Q: Which surface of the target does this binder cover? The target is a Stage 0 sporulation protein A homolog from Ammonifex, and the binder is an 81-residue minibinder.
Target sequence: MSYVLVIDDEPLVRLVVREALSASGWRVAEAAGGEEAWELISQERPDLVLLDLRCSGGEELLARLRGKVPVVVMTGDEEAAQGLGVEVLLKPFDLDKLRKLVRSKLSGI
Starting binder sequence: SEAKELDAVLQMFLNFFSEINKYVKEVKTDGSDPKKLDKFADEILKKIKERKKKMPHSEKVEKLFKKMRKEFVKKFKKAKQ

In silico complex, binder last:
């Protein structure tokens, strides 16, 4: 069963994303920041990470995960998204687009 | 269907989050009356309440709206600080 970790300091965003993804049958865990996320990742590696870079430790976590775990960045800042070299979802994103992207990443490249 | 309506509600919540962020930015830049934020918050919370009335009565719907309403109230409280 595919395992998605959602990392965002906004409880509203985490709740919406969890509800939207759980309906598709994926297991979903949440973290508010990079330190909590790293603890979860160390216990069980997720198949995909959805990461808000503005959370505490987010950029450090992205650097650590790059090339090892698929990462999609969630951001409200279009400029911050430029040049990252990873897939980006701009807030507010379409939930159908979110699911399609997650399904694509979980199927492998 | 309930699944389709739930999805529309989740999308609405995410869109309201974005609207709040935009509105808070505008209020700060405009130097406007703090009561504008109170009125805006009341309008958002009213829309959430009205949207819930259109949903089927189920435990999942009740829990979701209760949780989401609490999070919006917290968001507005932070915005006023």

A: It covers a largely greasy helical face with charged residues around it. Target residues P11, L12, V13, L15, V16, E19 and A20 lie on one helix, L95, D96 and R99 on another, and E10, K91, P92, F93 and D94 in loops. The binder uses its helices 1 and 3. Every structure and every outcome discussed here is a computed prediction, and no binding has been measured.

Q: What happens with F13I/K67E, on helices 1 and 3 of the binder?

A: The design is predicted to bind about as well as the start, which stays the running best. Binder F13 only grazes target V16, while I13 packs against L12 and V16. K67 lies against target L15, and E67 makes only slight contact there. Binder F17 and M68 also lose contacts with L12, so gains and losses may roughly cancel.

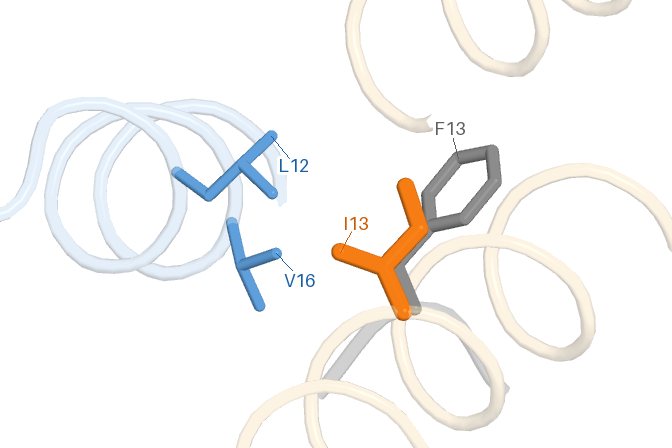
Close-up of F13I, with the old side chain in gray, the new one in orange and target residues L12 and V16 in blue. Each close-up shows one of several predicted models, with close polar atoms joined by dashes; the description keeps to bonds found in a majority of the models.

Q: And L14K/F72Y, again one swap on each of those helices?

A: This one is computed to be strongly unfavorable, and the start remains the running best. Before the swaps, binder L14 packs on target F93 and F72 on L12. Afterwards the model can't place the complex reliably, so there are no new contacts to interpret. A charged lysine is probably a poor replacement for a greasy leucine beside F93, but the pair doesn't show how much F72Y contributes.

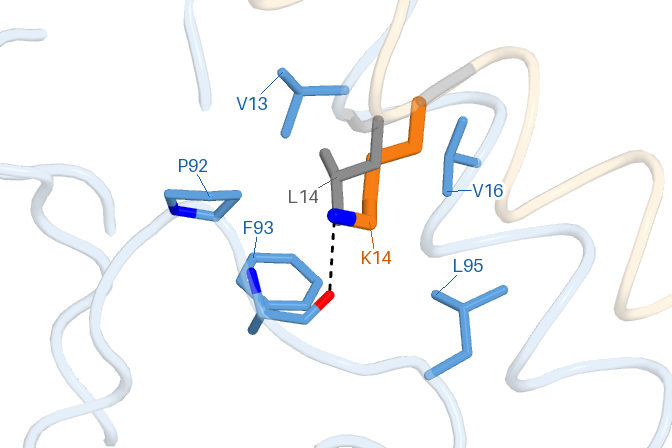
Close-up of L14K, with target residues V13, V16, P92, F93 and L95.

Q: How does F17T/K67R do, with a smaller residue on helix 1 and a different positive charge on helix 3?

A: It is predicted to bind better and becomes the running best, so T17 and R67 are carried forward. F17 touches target E10, L12 and V13; T17 keeps only L12. R67 holds the L15 contact that K67 had and adds a salt bridge with target E19, a plausible source of the gain. Binder N21 also picks up a hydrogen bond to E10, and K75 now touches L12. The two swaps aren't separated.

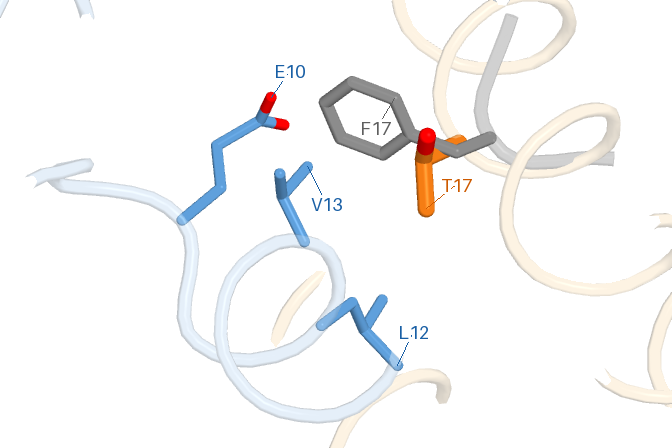
Close-up of F17T, with target residues E10, L12 and V13.

Q: Starting from that design, what does Q11T/L14D do on helix 1?

A: It is predicted to bind worse, so the running best is unchanged. The side chain of binder Q11 hydrogen-bonds to the backbone of target F93 and L95 and packs on L95. T11 loses those bonds and has little contact left with L95. D14 does hydrogen-bond to the backbone of F93 and touches V16 and P92, but it gives up L14's packing on F93. Losing greasy contact and Q11's bonds together may explain the drop.

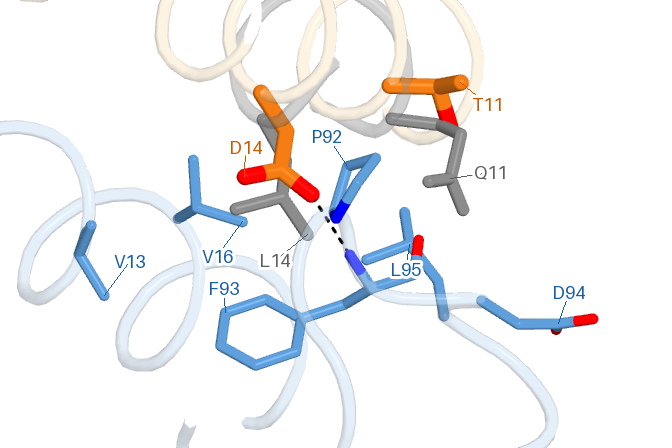
Close-up of Q11T and L14D, with target residues V13, V16, P92, F93, D94 and L95.

Q: What about N15R/K75M?

A: The prediction is unfavorable, and the running best stands. Residue 15, on helix 1, only brushes target P92 with either side chain. On helix 3, K75 forms a salt bridge with target E10 and packs on L12, whereas M75 merely comes near E10. Methionine has no charge to pair with E10, which is the likelier reason, though N15R can't be ruled out.

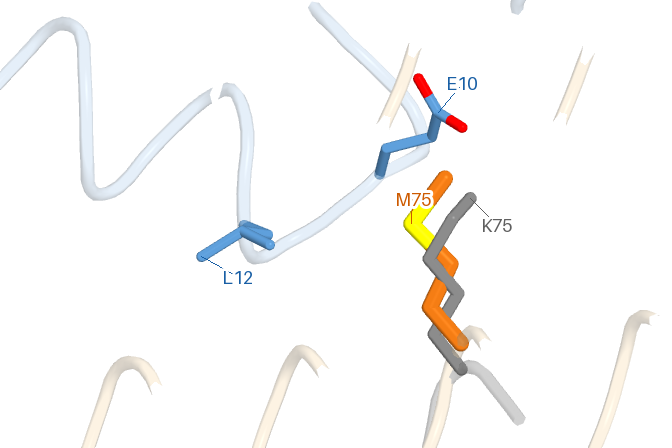
Close-up of K75M, with target residues E10 and L12.

Q: Does R67I/E71V, which puts two greasy residues on helix 3, suit the site?

A: Not according to the model: the design is predicted to bind worse and isn't kept. R67 packs on target L15 and pairs with E19, while I67 has only a light touch on L15. E71 packs on P11 and L12, and V71 hardly reaches L12. Binder K60 now pairs with E19, but that doesn't rescue the design. The shorter side chains may simply reach less of the target.

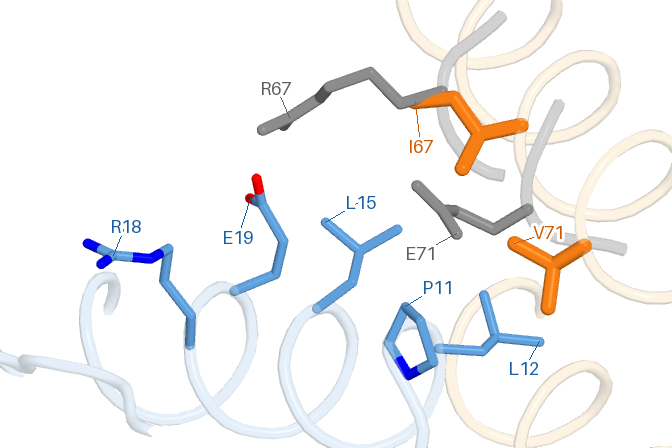
Close-up of R67I and E71V, with target residues P11, L12, L15, R18 and E19.

Q: L14K comes up again, this time as L14K/F72I. How does it fare?

A: Much worse than the running best, by prediction, so nothing carries over. As with L14K/F72Y, the complex has no reliable placement, and the new contacts can't be read. What is replaced is L14's packing on target F93 and F72's on L12. Lysine at 14 is common to both failures, which makes its charge a suspect, but F72 changes each time too.

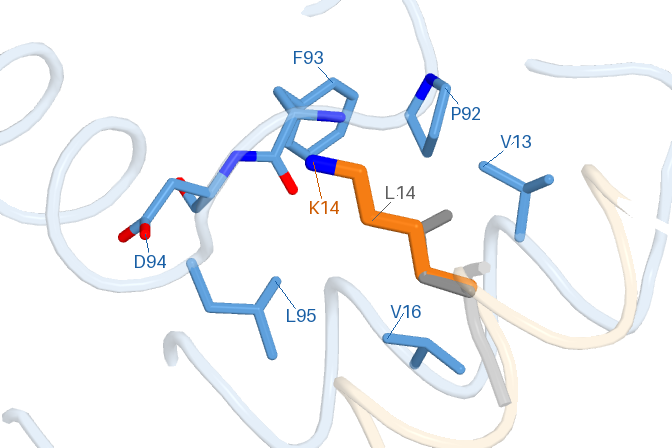
Close-up of L14K laid onto the earlier design's pose, with target residues V13, V16, P92, F93, D94 and L95.

Q: What does N21D/M68Q change?

A: Very little overall: it is computed to be about neutral, and the running best stays. On helix 1, N21 hydrogen-bonds to target E10, whereas D21 sets a like charge near it. On helix 3, M68 packs on L12 and L15, and Q68 keeps only L12. Binder F13 gains contacts with L12 and V16, and K60 a salt bridge with E19, which may offset those losses.

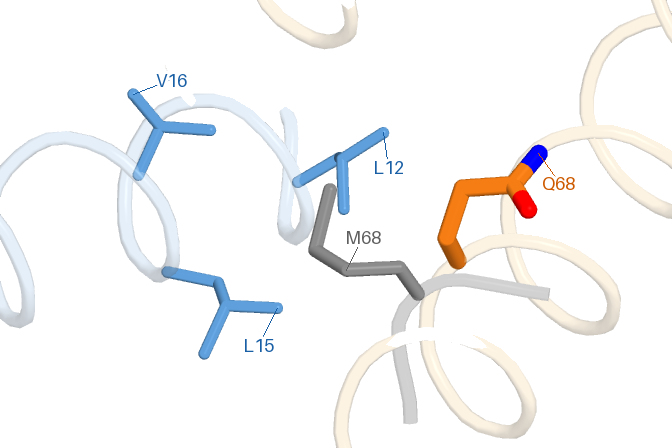
Close-up of M68Q, with target residues L12, L15 and V16.

Q: Now L10H/S18T, both on helix 1?

A: This pair is predicted to bind worse and is dropped. L10 packs on target V16, E19 and A20; H10 loses A20. T18 keeps S18's contact with P92 and adds K91, so its own contacts don't look like the problem. Histidine is more polar than leucine, which may suit this greasy spot less well. Binder T17 and K75 also lose L12.

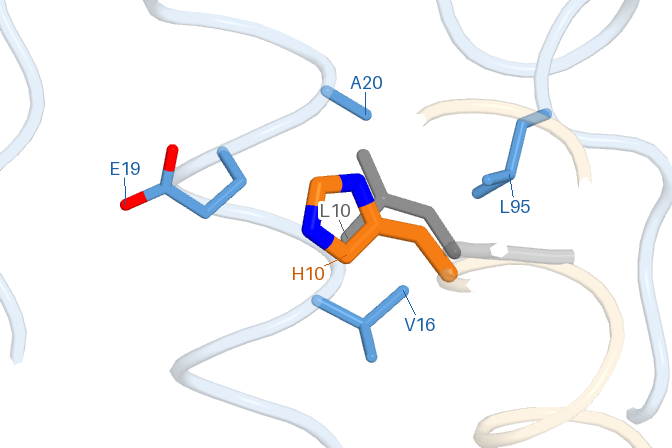
Close-up of L10H, with target residues V16, E19, A20 and L95.

Q: And the same histidine with a different partner, L10H/T17I?

A: That is computed to be strongly unfavorable, leaving the running best in place. H10 now touches only target E19, without L10's packing on V16 and A20. I17 keeps T17's contact with L12 and adds V13, so extra greasy contact at 17 doesn't save the design. Poor burial of the histidine is a reasonable guess, though the swaps are not tested apart.

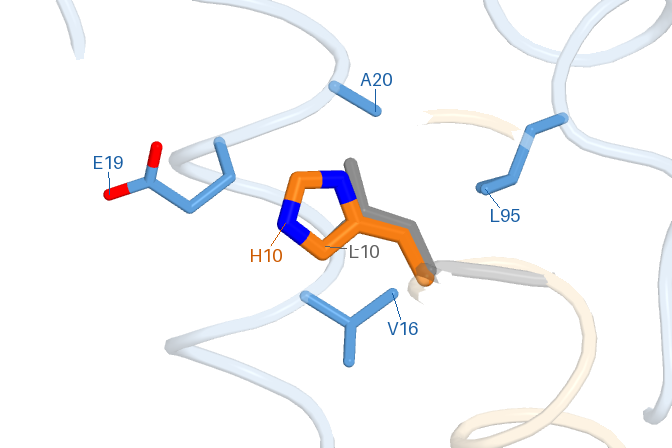
Close-up of L10H, with target residues V16, E19, A20 and L95.

Q: Can larger side chains help near the loop, as in Q11Y/N15M?

A: They are predicted to make binding worse, so both are set aside. Y11 packs on target P92 and F93 but gives up Q11's hydrogen bonds to the backbone of F93 and L95. M15 packs on P92, where N15 had little contact. The lost hydrogen bonds may outweigh the added packing.

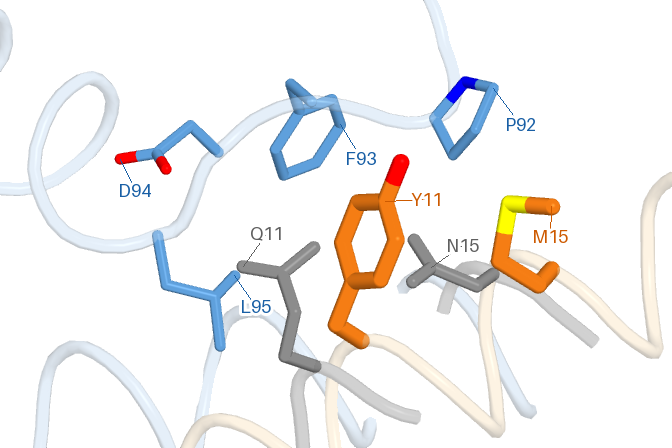
Close-up of Q11Y and N15M, with target residues P92, F93, D94 and L95.

Q: What if position 11 carries a positive charge, in Q11K/L14T?

A: The design is predicted to bind far worse, and the running best holds. K11 makes a salt bridge with target D94 but loses Q11's backbone hydrogen bonds and its packing on L95. T14 still touches F93 and adds V16, though it is smaller and more polar than L14. The new salt bridge evidently doesn't make up for the rest, and the blame can't be divided between the swaps.

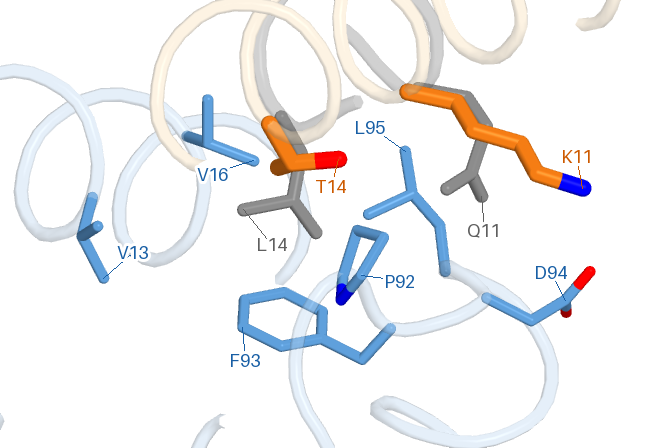
Close-up of Q11K and L14T, with target residues V13, V16, P92, F93, D94 and L95.

Q: How about M12I/N21R?

A: A large loss is predicted, so neither swap is kept. Residue 12 has no steady contact with the target before or after. R21 replaces N21's hydrogen bond to target E10 with a salt bridge, but it also sits near R54 and K91, both positive like itself. That repulsion may contribute, though M12I could matter in ways the contacts don't show.

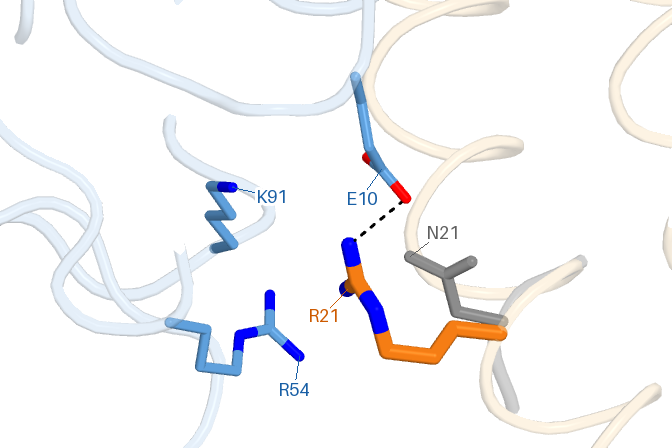
Close-up of N21R, with target residues E10, R54 and K91.

Q: And a negative charge at 11, in Q11E/E71A?

A: This is computed to be unfavorable, and the running best doesn't change. E11 still hydrogen-bonds to the backbone of target L95 but no longer to that of F93, and it lies close to D94, which is also negative. A71 keeps E71's contact with L12 and loses P11. Repulsion from D94 is one likely cost; the smaller side chain at 71 may be another.

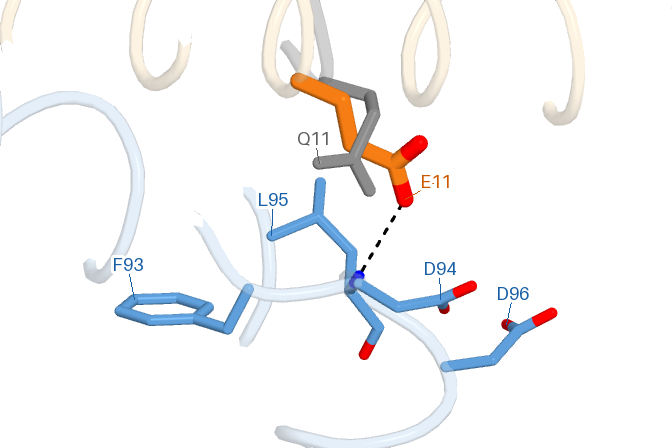
Close-up of Q11E, with target residues F93, D94, L95 and D96.

Q: What does L10N/R67Y do?

A: It is predicted to bind far worse and is not carried forward. N10 keeps target V16 and gains a hydrogen bond to E19, but loses L10's packing on A20. Y67 still packs on L15 but lacks the charge with which R67 pairs with E19. Both a polar residue at 10 and the missing salt bridge could be hurting.

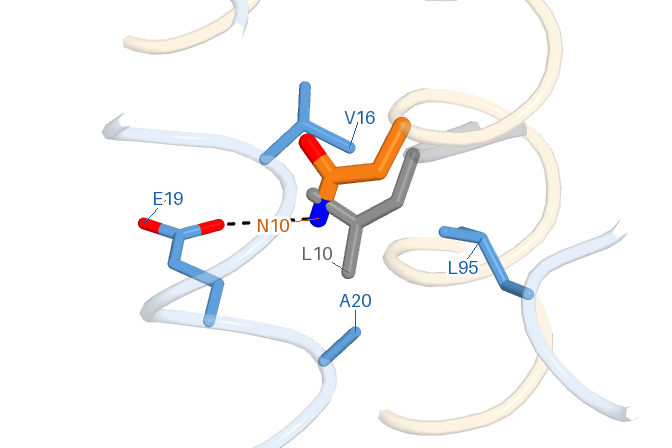
Close-up of L10N, with target residues V16, E19, A20 and L95.

Q: L14M/M68E keeps a greasy residue at 14. Does that work?

A: The pair is computed to be strongly unfavorable, so the running best remains. M14 packs on target P92 and F93, at least matching L14's contact with F93. E68 keeps M68's contact with L12 but not L15. A negative charge beside these greasy residues is a plausible problem, but L14M isn't cleared by this result.

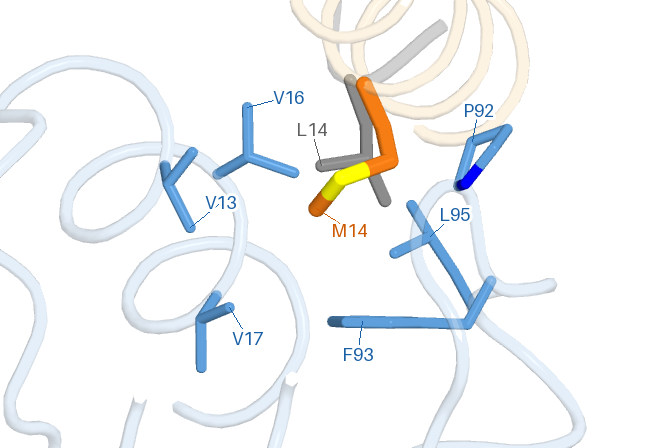
Close-up of L14M, with target residues V13, V16, V17, P92, F93 and L95.

Q: What about two aromatics near the start of helix 1, D7F/L10Y?

A: Binding is predicted to be far worse, and the design is rejected. D7 sits near target D96, a like charge, but forms a salt bridge with R99; L10 packs on V16, E19 and A20. The altered complex has no dependable placement, so its contacts can't be read. Phenylalanine cannot pair with R99, and the bulkier tyrosine may not fit where leucine did.

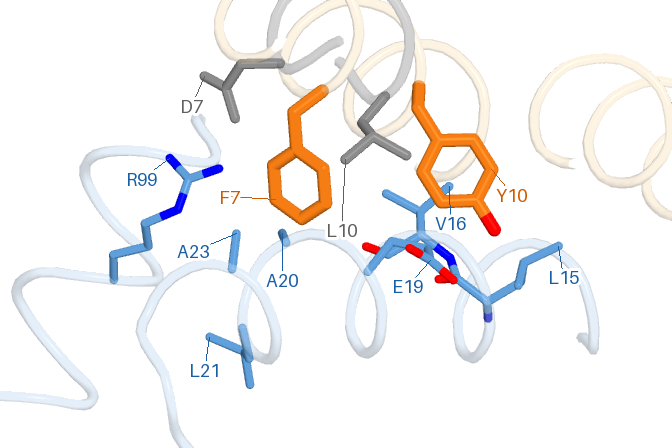
Close-up of D7F and L10Y laid onto the earlier design's pose, with target residues L15, V16, E19, A20, L21, A23 and R99.

Q: And D38Q/M68A, with one swap on helix 2 and one on helix 3?

A: It is predicted to bind better and becomes the running best, carrying Q38 and A68 along with T17 and R67. Residue 38 has no steady target contact either way. M68 packs on target L12 and L15, while A68 barely reaches them. Nearby, binder F13 gains V16, L14 gains P92 and L64 gains L15. The smaller alanine may let its neighbors settle closer, but D38Q could also contribute.

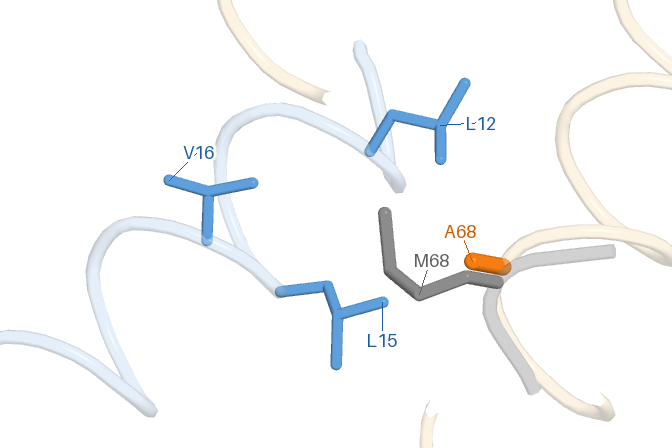
Close-up of M68A, with target residues L12, L15 and V16.

Q: So which design is the best overall?

A: The last one described, which differs from the start by F17T, D38Q, K67R and M68A and is predicted to bind better than it.
Final binder sequence: SEAKELDAVLQMFLNFTSEINKYVKEVKTDGSDPKKLQKFADEILKKIKERKKKMPHSEKVEKLFKRARKEFVKKFKKAKQ

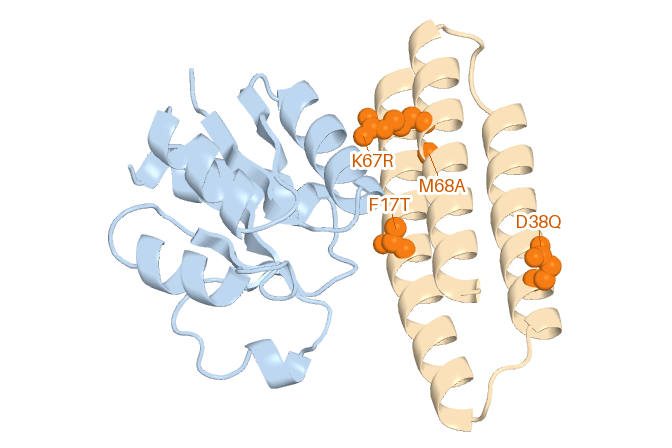
The whole final complex, with the target in pale blue, the binder in pale orange and the side chains that differ from the start as orange spheres.

Q: What, then, does this target want from a binder?

A: The predictions favor a greasy helix 1 with a few well-placed polar groups. Leucine at 10, against V16, E19 and A20, and at 14, against P92 and F93, is the safest choice: every replacement tried scores worse, though always alongside another swap. Glutamine at 11 suits the exposed backbone of F93 and L95, and threonine, tyrosine, lysine and glutamate there all come in losing pairs.

Charge seems to help where it has a partner: D7 with R99, and K75 with E10. At 67, arginine arrives in a winning pair, and isoleucine and tyrosine in losing ones, yet its salt bridge with E19 is not among the final design's contacts, so its role is less certain. Asparagine at 21 is a sound default near E10; aspartate is roughly neutral in its pair, while arginine appears in a poor one.

More contact isn't always better. Threonine at 17 and alanine at 68 both touch less than what they replace, yet belong to the improved designs. What the predictions advise against is lysine or aspartate at 14, polar residues at 10, and glutamate at 68, with the caution that none of these was tested alone.